# Designing a nanobody against a Tremellales BolA protein

A glutamate sits in a loop between a helix and a strand of the BolA protein from Tremellales, offering a binder both a negative charge and backbone hydrogen-bonding groups. The binder here is a nanobody (VHH). Every structure and outcome below reflects how a prediction model sees the interface, and none comes from an experiment.

Target sequence: MSSSSSSTASSNTRQATRIPGPVETSIQQKIIENFEPVLLRVYNDSSKHAHHSAMRAQGGGNGETHFAIHLVSPSFKGKTSIARHRMVNALLKDEFDNKGLHALSLRLKTPEEWEKEGGGEMR

Starting nanobody: QVQLQESGGGLVQPGGSLRLSCAASGDISSIYAVGWYRQSPGKQRELVATINLKGTTYHVYSVKGRFTISRENAKNAWYLQMNSLKPEDTGVYYCHAMDFSFRESWGQGTQVTVSS

The two are predicted to dock like this:
């Protein structure tokens, strides 16, 4: 599936043409800068918690309230799950306080942990 | 969008070496991490090694000490130096790039076969 894709199909690429909004962009930038990720996937899950008809009819409501984050980072070595969650939540405090972020679903691993789980093929 | 092209695969005897190359084109200024993955027949694609913008690398246990991921200085190319190759290293090797705009790109793969 994540086939040897040449990713050249401009009109039908599922991820390549999507432009992330300001909250998603801020999350990604902050995480890259602070955690040196081996893997980072940020999923906007807001539609799973919003009325689909309202989003379509009104041009996209508040579409940046819920995110799922898969982050593999050496910065998590020696940190408990609780500590890792606190690190991410603290980094994103402004987004929670001022930019409409409501909830995060976090999967936070070291590279060693990720390798034992099959190296990212478990999504 | 980033386009990736792998090269350098081939047939090699056990104990031999190969150097894989990954050339990137397109919107490459946003790439923040590159990795090599491999897929053996009948198995899922698995991580081999990664390198980020700061040059920090990670190699999975099975290749540590034998494989080295690297980036050509100031260029749009990445390499996987593969030494002391074993039959279990046989598979299709894929270059993978993550960029700032939340896109992942995969190359089309290059075959590595380690066989006597």
């Amino acid at each position: 599936m994540s086939s040897s894709s040449s990713s050249t199909a401009s009109s039908n690429t599922r991820q390549a043409t999507r432009i992330p909004g300001p909250v998603e962009t801020s999350i990604q930038q902050k995480i890259i800068e602070n955690f040196e990720p081996v893997l980072l996937r940020v999923y906007n899950d807001s539609s799973k918690h919003a009325h689909h008809s309202a989003m379509r009819a009104q041009g996209g409501g508040n579409g940046e309230t819920h995110f799922a984050i898969h982050l593999v980072s050496p910065s998590f070595k020696g940190k408990t799950s609780i500590a890792r969650h606190r690190m991410v939540n603290a980094l994103l405090k402004d987004e929670f306080d001022n930019k409409g972020l409501h909830a995060l679903s976090l999967r936070l691993k070291t590279p060693e942990e990720w390798e034992k789980e099959g190296g990212g093929e478990m999504r | 969008q980033v386009q990736l092209q792998e090269s350098g695969g081939g047939l090699v005897q056990p104990g031999g070496s190969l150097r894989l190359s990954c050339a990137a084109s397109g919107d490459i200024s946003s790439i923040y991490a590159v990795g090599w993955y491999r897929q053996s027949p009948g198995k899922q694609r698995e991580l081999v090694a990664t390198i980020n913008l700061k040059g920090t690398t990670y190699h999975v246990y099975s290749v540590k000490g034998r494989f080295t991921i690297s980036r050509e200085n100031a260029k749009n190319a990445w390499y996987l130096q593969m030494n002391s190759l074993k039959p279990e290293d046989t598979g299709v090797y894929y270059c993978h790039a993550m960029d700032f705009s939340f896109r992942e790109s995969w190359g089309q793969g290059t075959q590595v076969t380690v066989s006597s």

Numbering runs sequentially along each chain, without an antibody numbering scheme. At the start, the nanobody's CDR1 loop meets target Ile32, CDR2 reaches target Glu36, Val38, Pro111 and Glu115, and CDR3 touches residues including target Gln28 and Arg41. Each mutant is made from the running best and compared with it.

## Tryptophan in place of Phe102

What does a larger aromatic ring do at this CDR3 position? The mutant is superior by the score and becomes the running best.

Phenylalanine lies against target Glu24 and Gln28. Tryptophan keeps Gln28, reaches target Arg18 and Val42, and hydrogen-bonds to Glu24. Its broader ring and NH donor probably suit this partly polar surface, although the nanobody also shifts position.

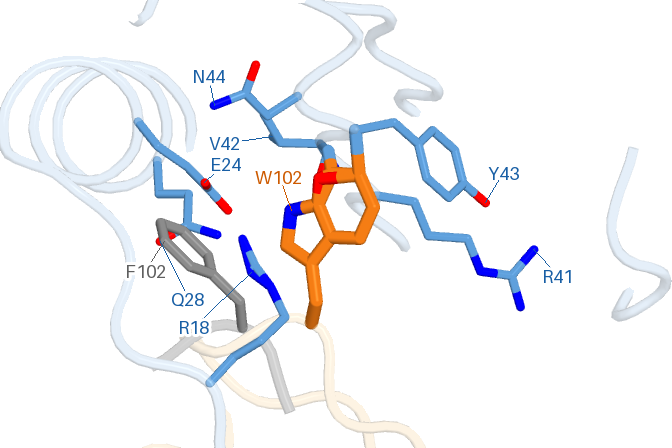
Tryptophan (orange) in place of Phe102 (gray), with target residues in blue, including Arg18, Glu24, Gln28 and Val42. The close-ups each come from a single predicted structure, whose polar contacts are dashed; the text goes by what most predictions agree on, which may be fewer bonds.

## Phenylalanine in place of Lys54, arginine in place of Phe100

What if CDR2 trades a charge for a ring while CDR3 does the reverse? The pair is predicted to strengthen binding, and both mutations carry forward.

Position 54 gives up its salt bridge to target Glu36, resting instead against that residue and target Ile32. Position 100 leaves Ile32 and only grazes target Gln28. The nanobody moves again: its Tyr32, Arg45 and Leu47 gain hydrogen bonds to the backbone of target Pro37, Met122 and Gly120, respectively. Neither mutation can be credited alone.

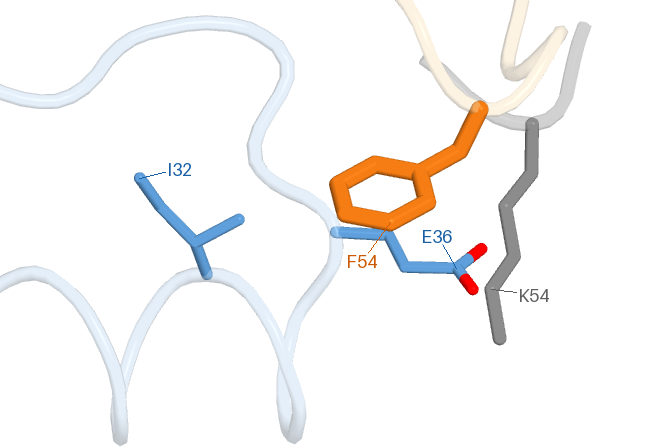
Phenylalanine in place of Lys54, with target Ile32 and Glu36.

## Asparagine in place of Ala33

How does an amide fare at this CDR1 position? It is inferior by the score, so alanine stays.

Alanine has no consistent target contact, whereas asparagine hydrogen-bonds to the backbone of target Val38. The added bond does not explain the result. Perhaps a larger side chain crowds this spot.

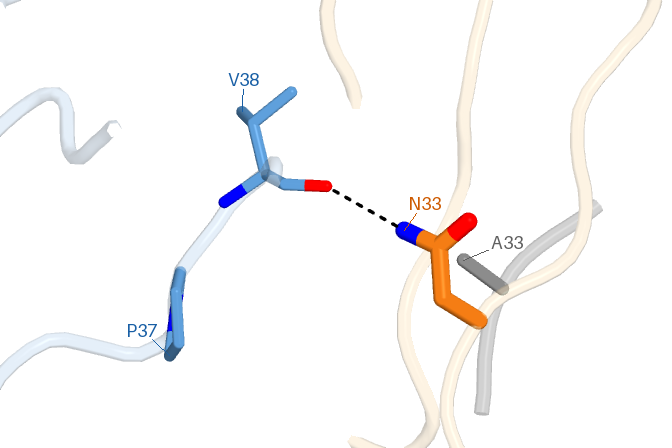
Asparagine in place of Ala33, with target Pro37 and Val38.

## Histidine in place of Glu104

Can histidine stand in for this CDR3 acid? The mutation is predicted to weaken binding greatly and is dropped.

Glutamate forms a salt bridge with target Arg41. With histidine, the model cannot place the nanobody reliably. Histidine offers no negative charge, so the charge pair is likely an important anchor.

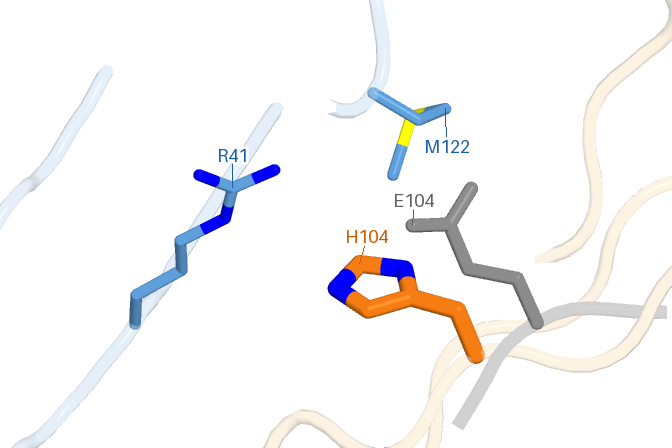
Histidine in place of Glu104, with target Arg41 and Met122.

## Glycine in place of Asn52

What follows from removing this CDR2 side chain? The mutant is far superior by the score and takes over as the running best.

Asparagine hydrogen-bonds to the backbone of target Glu36 and Pro37, while glycine only brushes Glu36. The neighbors rearrange: nanobody Phe54 gains a backbone hydrogen bond to Glu36, and Ala33 and Thr50 settle against target Val38. Lost are the nanobody's Tyr32 bond to target Pro37, its Phe54 contact with target Ile32, and its Tyr58 contact with Val38. Glycine's small size and flexibility probably let the loop close around Glu36.

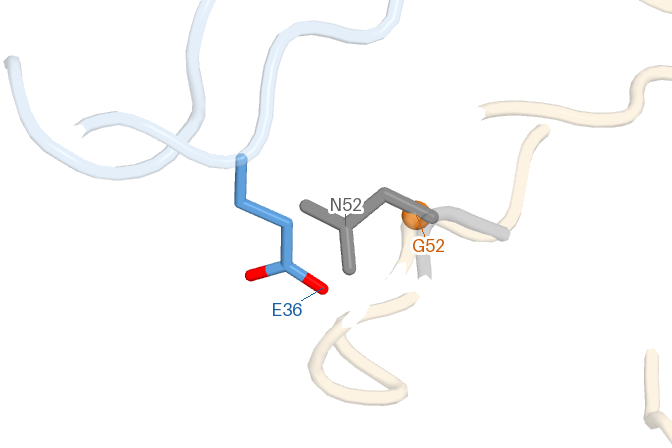
Glycine in place of Asn52 near target Glu36, with the old binder overlaid on the new pose.

## Phenylalanine in place of Tyr32

What happens when this CDR1 ring loses its hydroxyl? The mutant is about level by the score, and tyrosine is retained.

Both rings lie against target Ile32 and Pro37, and phenylalanine also reaches target Leu40. These partners are nonpolar, which suggests that the ring matters more than the hydroxyl.

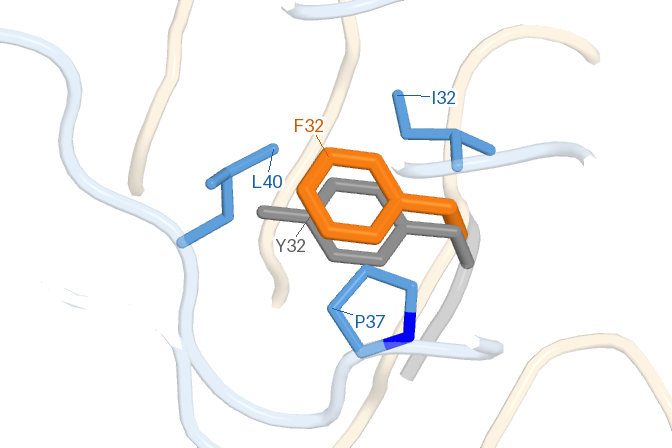
Phenylalanine in place of Tyr32, with target Ile32, Pro37 and Leu40.

## Tyrosine in place of Phe54

What about adding a hydroxyl to this CDR2 ring? Predicted binding is essentially unchanged, so phenylalanine remains.

Either residue rests against target Glu36 and makes a backbone hydrogen bond to it. The hydroxyl finds no new partner.

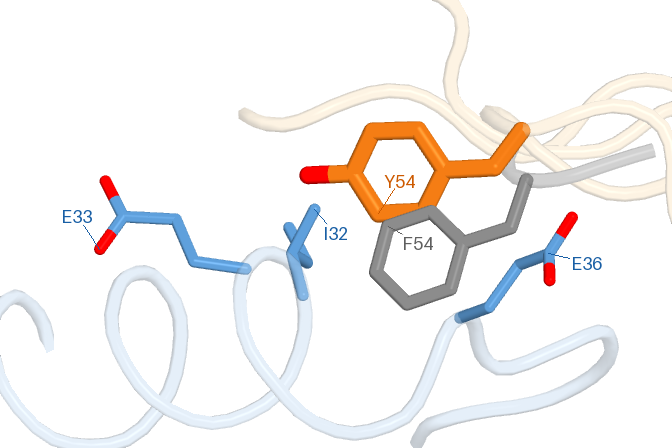
Tyrosine in place of Phe54, with target Ile32, Glu33 and Glu36.

## Valine in place of Met98

How does a shorter, branched side chain fare here in CDR3? It is far inferior by the score and is set aside.

Methionine only skims target Val38, Leu39 and Leu40, yet valine leaves no dependable pose. Such light contacts hardly explain the loss. Valine may lack the reach, or its branch near the backbone may disturb the loop.

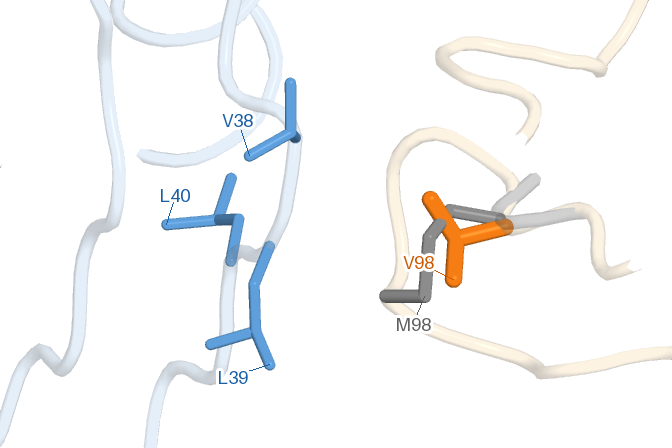
Valine in place of Met98, overlaid on the earlier pose, with target Val38, Leu39 and Leu40.

## Serine in place of Gly52

What does a small polar side chain do at this CDR2 position? Serine is predicted to weaken binding, and glycine stays.

Where glycine scarcely meets target Glu36, serine presses against it and forms a hydrogen bond. However, nanobody Phe54, Gly55 and Thr56 all lose their backbone hydrogen bonds to Glu36. The side chain seems to displace a better arrangement made by the loop itself.

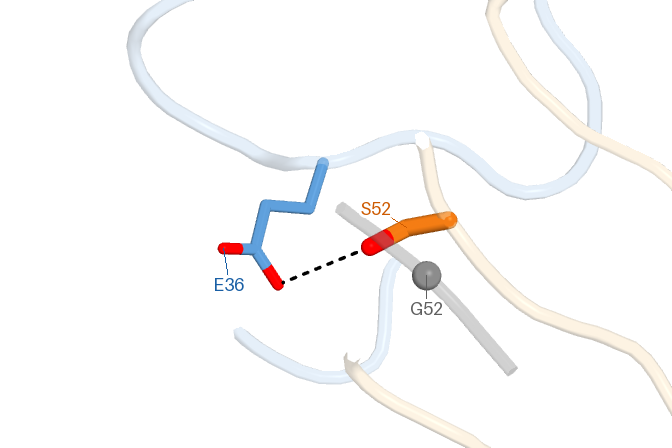
Serine in place of Gly52, with target Glu36.

## Glutamate in place of Gly52

And what does an acid do in the same place? It is far inferior by the score, leaving the running best unchanged.

Glycine's light touch on target Glu36 gives way to an uncertain pose. Asparagine, serine and glutamate all trail glycine, suggesting a need for space, and glutamate probably adds repulsion between like charges.

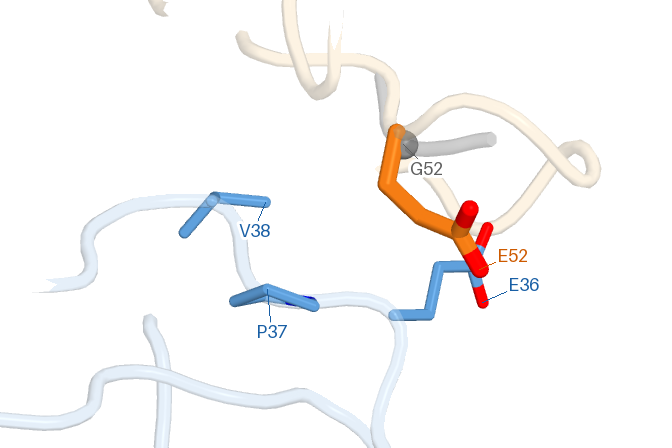
Glutamate in place of Gly52, overlaid on the earlier pose, with target Glu36, Pro37 and Val38.

## Valine in place of Thr50

What if a methyl replaces this CDR2 hydroxyl? The two designs are roughly tied by the score, and threonine is kept.

The similarly shaped side chains both contact target Val38. Nanobody Tyr32 gains contacts with target Leu39 and Leu40, including a hydrogen bond to the Leu40 backbone, while Arg100 and Trp102 lose hold of target Gln28. These changes may offset each other.

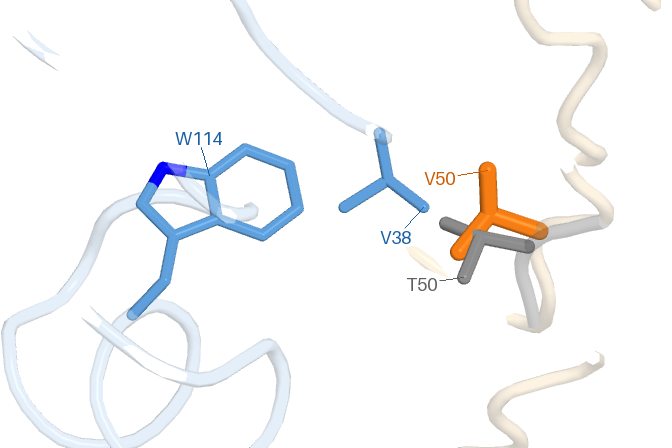
Valine in place of Thr50, with target Val38 and Trp114.

## Leucine in place of Ala33

How does a larger hydrophobic residue fare at this CDR1 position? The mutation is predicted to weaken binding and is not kept.

Leucine touches target Val38, as alanine now does. Nanobody Thr56 gains contact with target Glu36, and Trp102 bonds to target Glu24. Meanwhile, nanobody Tyr32, Thr50 and Thr56 lose contact with target Pro37, Val38 and Pro74, respectively. Since asparagine also trails alanine, size is the likelier problem than polarity.

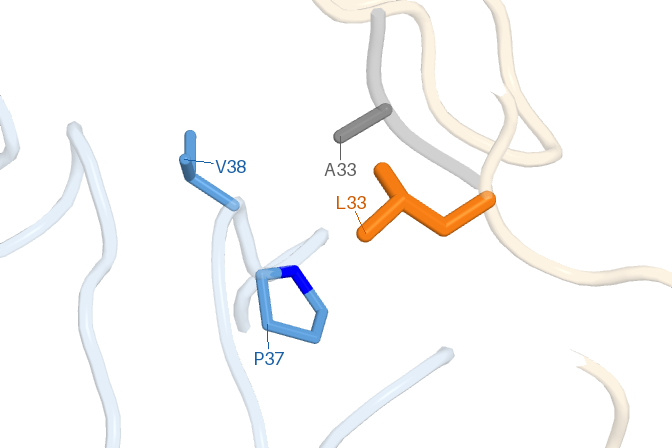
Leucine in place of Ala33, with target Pro37 and Val38.

## Lysine in place of Tyr58

What happens when this CDR2 ring becomes a positive charge? The mutant is far inferior by the score, so tyrosine stays.

Tyrosine lies along target Pro111, Glu112 and Glu115 and hydrogen-bonds to Glu115. Lysine could in principle pair with those acids, but no reliable pose emerges. Opposite charge apparently cannot replace a flat ring with a well-placed hydroxyl.

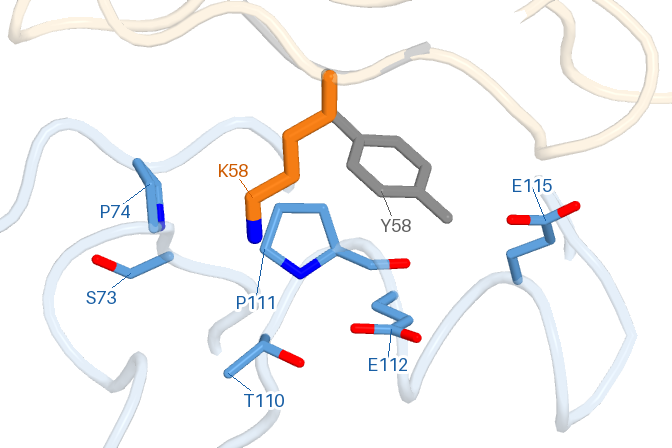
Lysine in place of Tyr58, overlaid on the earlier pose, with target residues including Pro111, Glu112 and Glu115.

## Phenylalanine in place of Tyr32, valine in place of Thr56

What if CDR1 and CDR2 each lose a hydroxyl? Together the mutations are predicted to weaken binding sharply, and neither carries forward.

Phenylalanine again adds target Leu40 to Ile32 and Pro37. Valine touches target Glu36 and keeps the backbone bond to it, but loses threonine's side-chain bond to Glu36 and its contact with target Pro74. Elsewhere, nanobody Tyr37, Arg100 and Trp102 gain contacts, while Ala33 leaves target Val38 and Tyr58 no longer rests against target Glu115. Because phenylalanine alone is neutral, the threonine hydroxyl is the likely cause, though valine is not tested by itself.

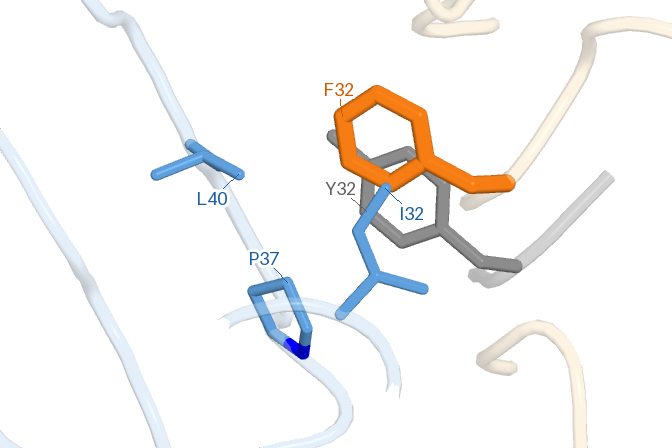
Phenylalanine in place of Tyr32, with target Ile32, Pro37 and Leu40.

## Valine in place of Thr50 and of Tyr58

How do two valines fare in CDR2? By the score, this mutant is far inferior, and the running best stands.

Thr50 meets target Val38, and Tyr58 meets target Pro111, Glu112 and Glu115, but the mutant has no trustworthy pose. Valine at 50 is tolerated alone, so the missing tyrosine is probably responsible, in line with the lysine result.

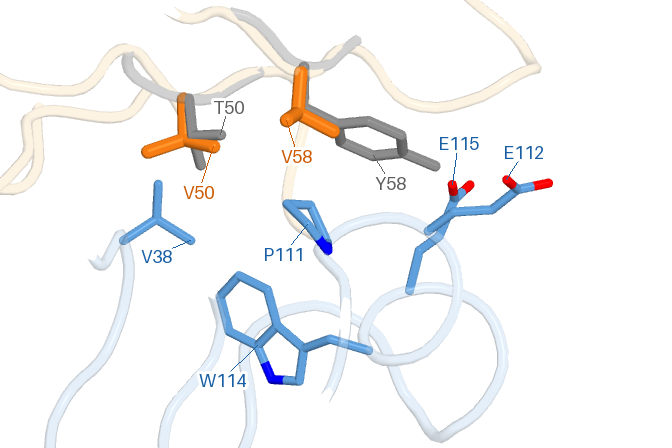
Valine in place of Tyr58 and Thr50, overlaid on the earlier pose, with target Val38, Pro111, Glu112, Trp114 and Glu115.

## Glutamine in place of Met98

What does a polar side chain of similar length do here in CDR3? Predicted binding stays about the same, and methionine is retained.

In place of methionine's faint contacts, glutamine lies against target Leu39 and hydrogen-bonds to the backbone of target Leu40. Nanobody Tyr58 loses its packing against target Glu115. Set beside valine, this suggests that length and shape count for more than hydrophobicity.

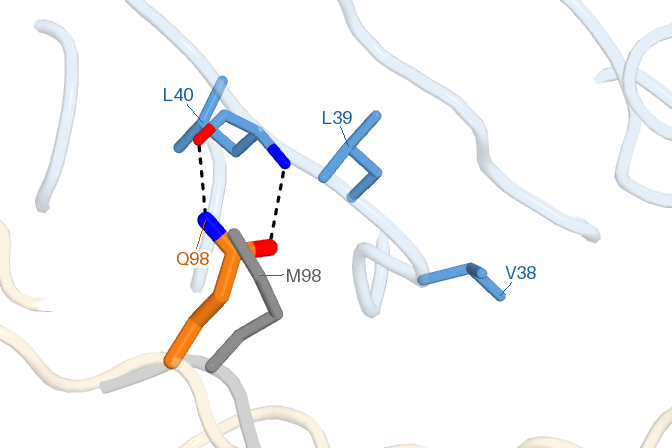
Glutamine in place of Met98, with target Val38, Leu39 and Leu40.

## Proline in place of Tyr32

Can proline take over this CDR1 position? It is predicted to weaken binding greatly and is discarded.

Tyrosine covers target Ile32 and Pro37, whereas the proline mutant cannot be placed with confidence. Proline removes the aromatic surface that phenylalanine preserves and also constrains the backbone, and either change could be responsible.

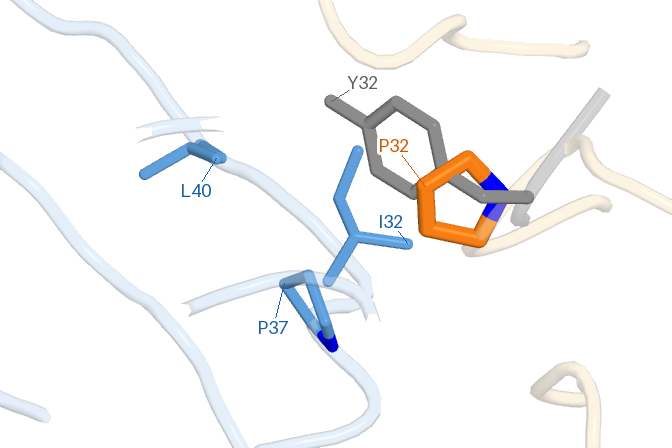
Proline in place of Tyr32, overlaid on the earlier pose, with target Ile32, Pro37 and Leu40.

## The final design

The best design overall has glycine in place of Asn52, phenylalanine in place of Lys54, arginine in place of Phe100 and tryptophan in place of Phe102. It is far superior to the start by the score, and its interface is predicted with confidence.

Final nanobody: QVQLQESGGGLVQPGGSLRLSCAASGDISSIYAVGWYRQSPGKQRELVATIGLFGTTYHVYSVKGRFTISRENAKNAWYLQMNSLKPEDTGVYYCHAMDRSWRESWGQGTQVTVSS

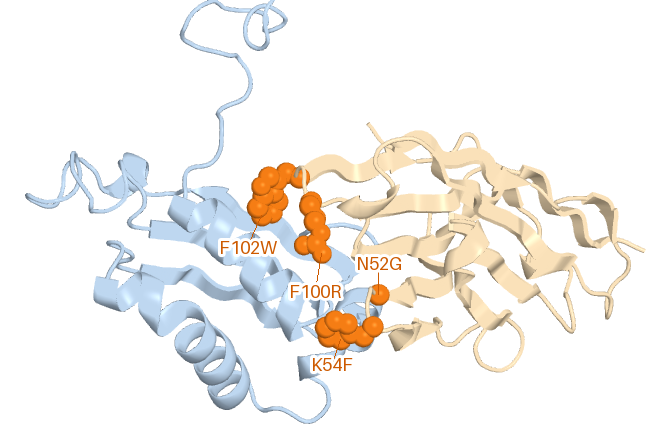
The final complex, with the target in pale blue, the binder in pale orange and side chains that differ from the start as orange spheres.

## What this target wants from a binder

Around target Glu36, the predictions favor a close-fitting CDR2 loop. Glycine at 52 appears to make room for backbone hydrogen bonds from positions 54 to 56, and Thr56 adds its hydroxyl. Phenylalanine and tyrosine serve equally at 54.

Elsewhere they favor aromatic rings in the nanobody: tyrosine or phenylalanine at 32 against target Ile32 and Pro37, Tyr58 along target Pro111, Glu112 and Glu115, and Trp102 across target Gln28, Leu40, Arg41 and Val42. Target Arg41 calls for the negative charge of Glu104. Beside target Val38, the preference is for alanine at 33, threonine or valine at 50, and a long side chain, methionine or glutamine, at 98. Arg100 at target Gln28 and Ile32, and framework Leu47, Val60 and Tyr61 at target Trp114 and Glu115, also contribute contacts but are not tested individually.

The predictions argue against a side chain at 52, added bulk at 33, proline at 32, valine at 98, and giving up Tyr58, Glu104 or, probably, the Thr56 hydroxyl. They also caution against judging a mutation by its own new hydrogen bond, since the fit of the surrounding loop can matter more.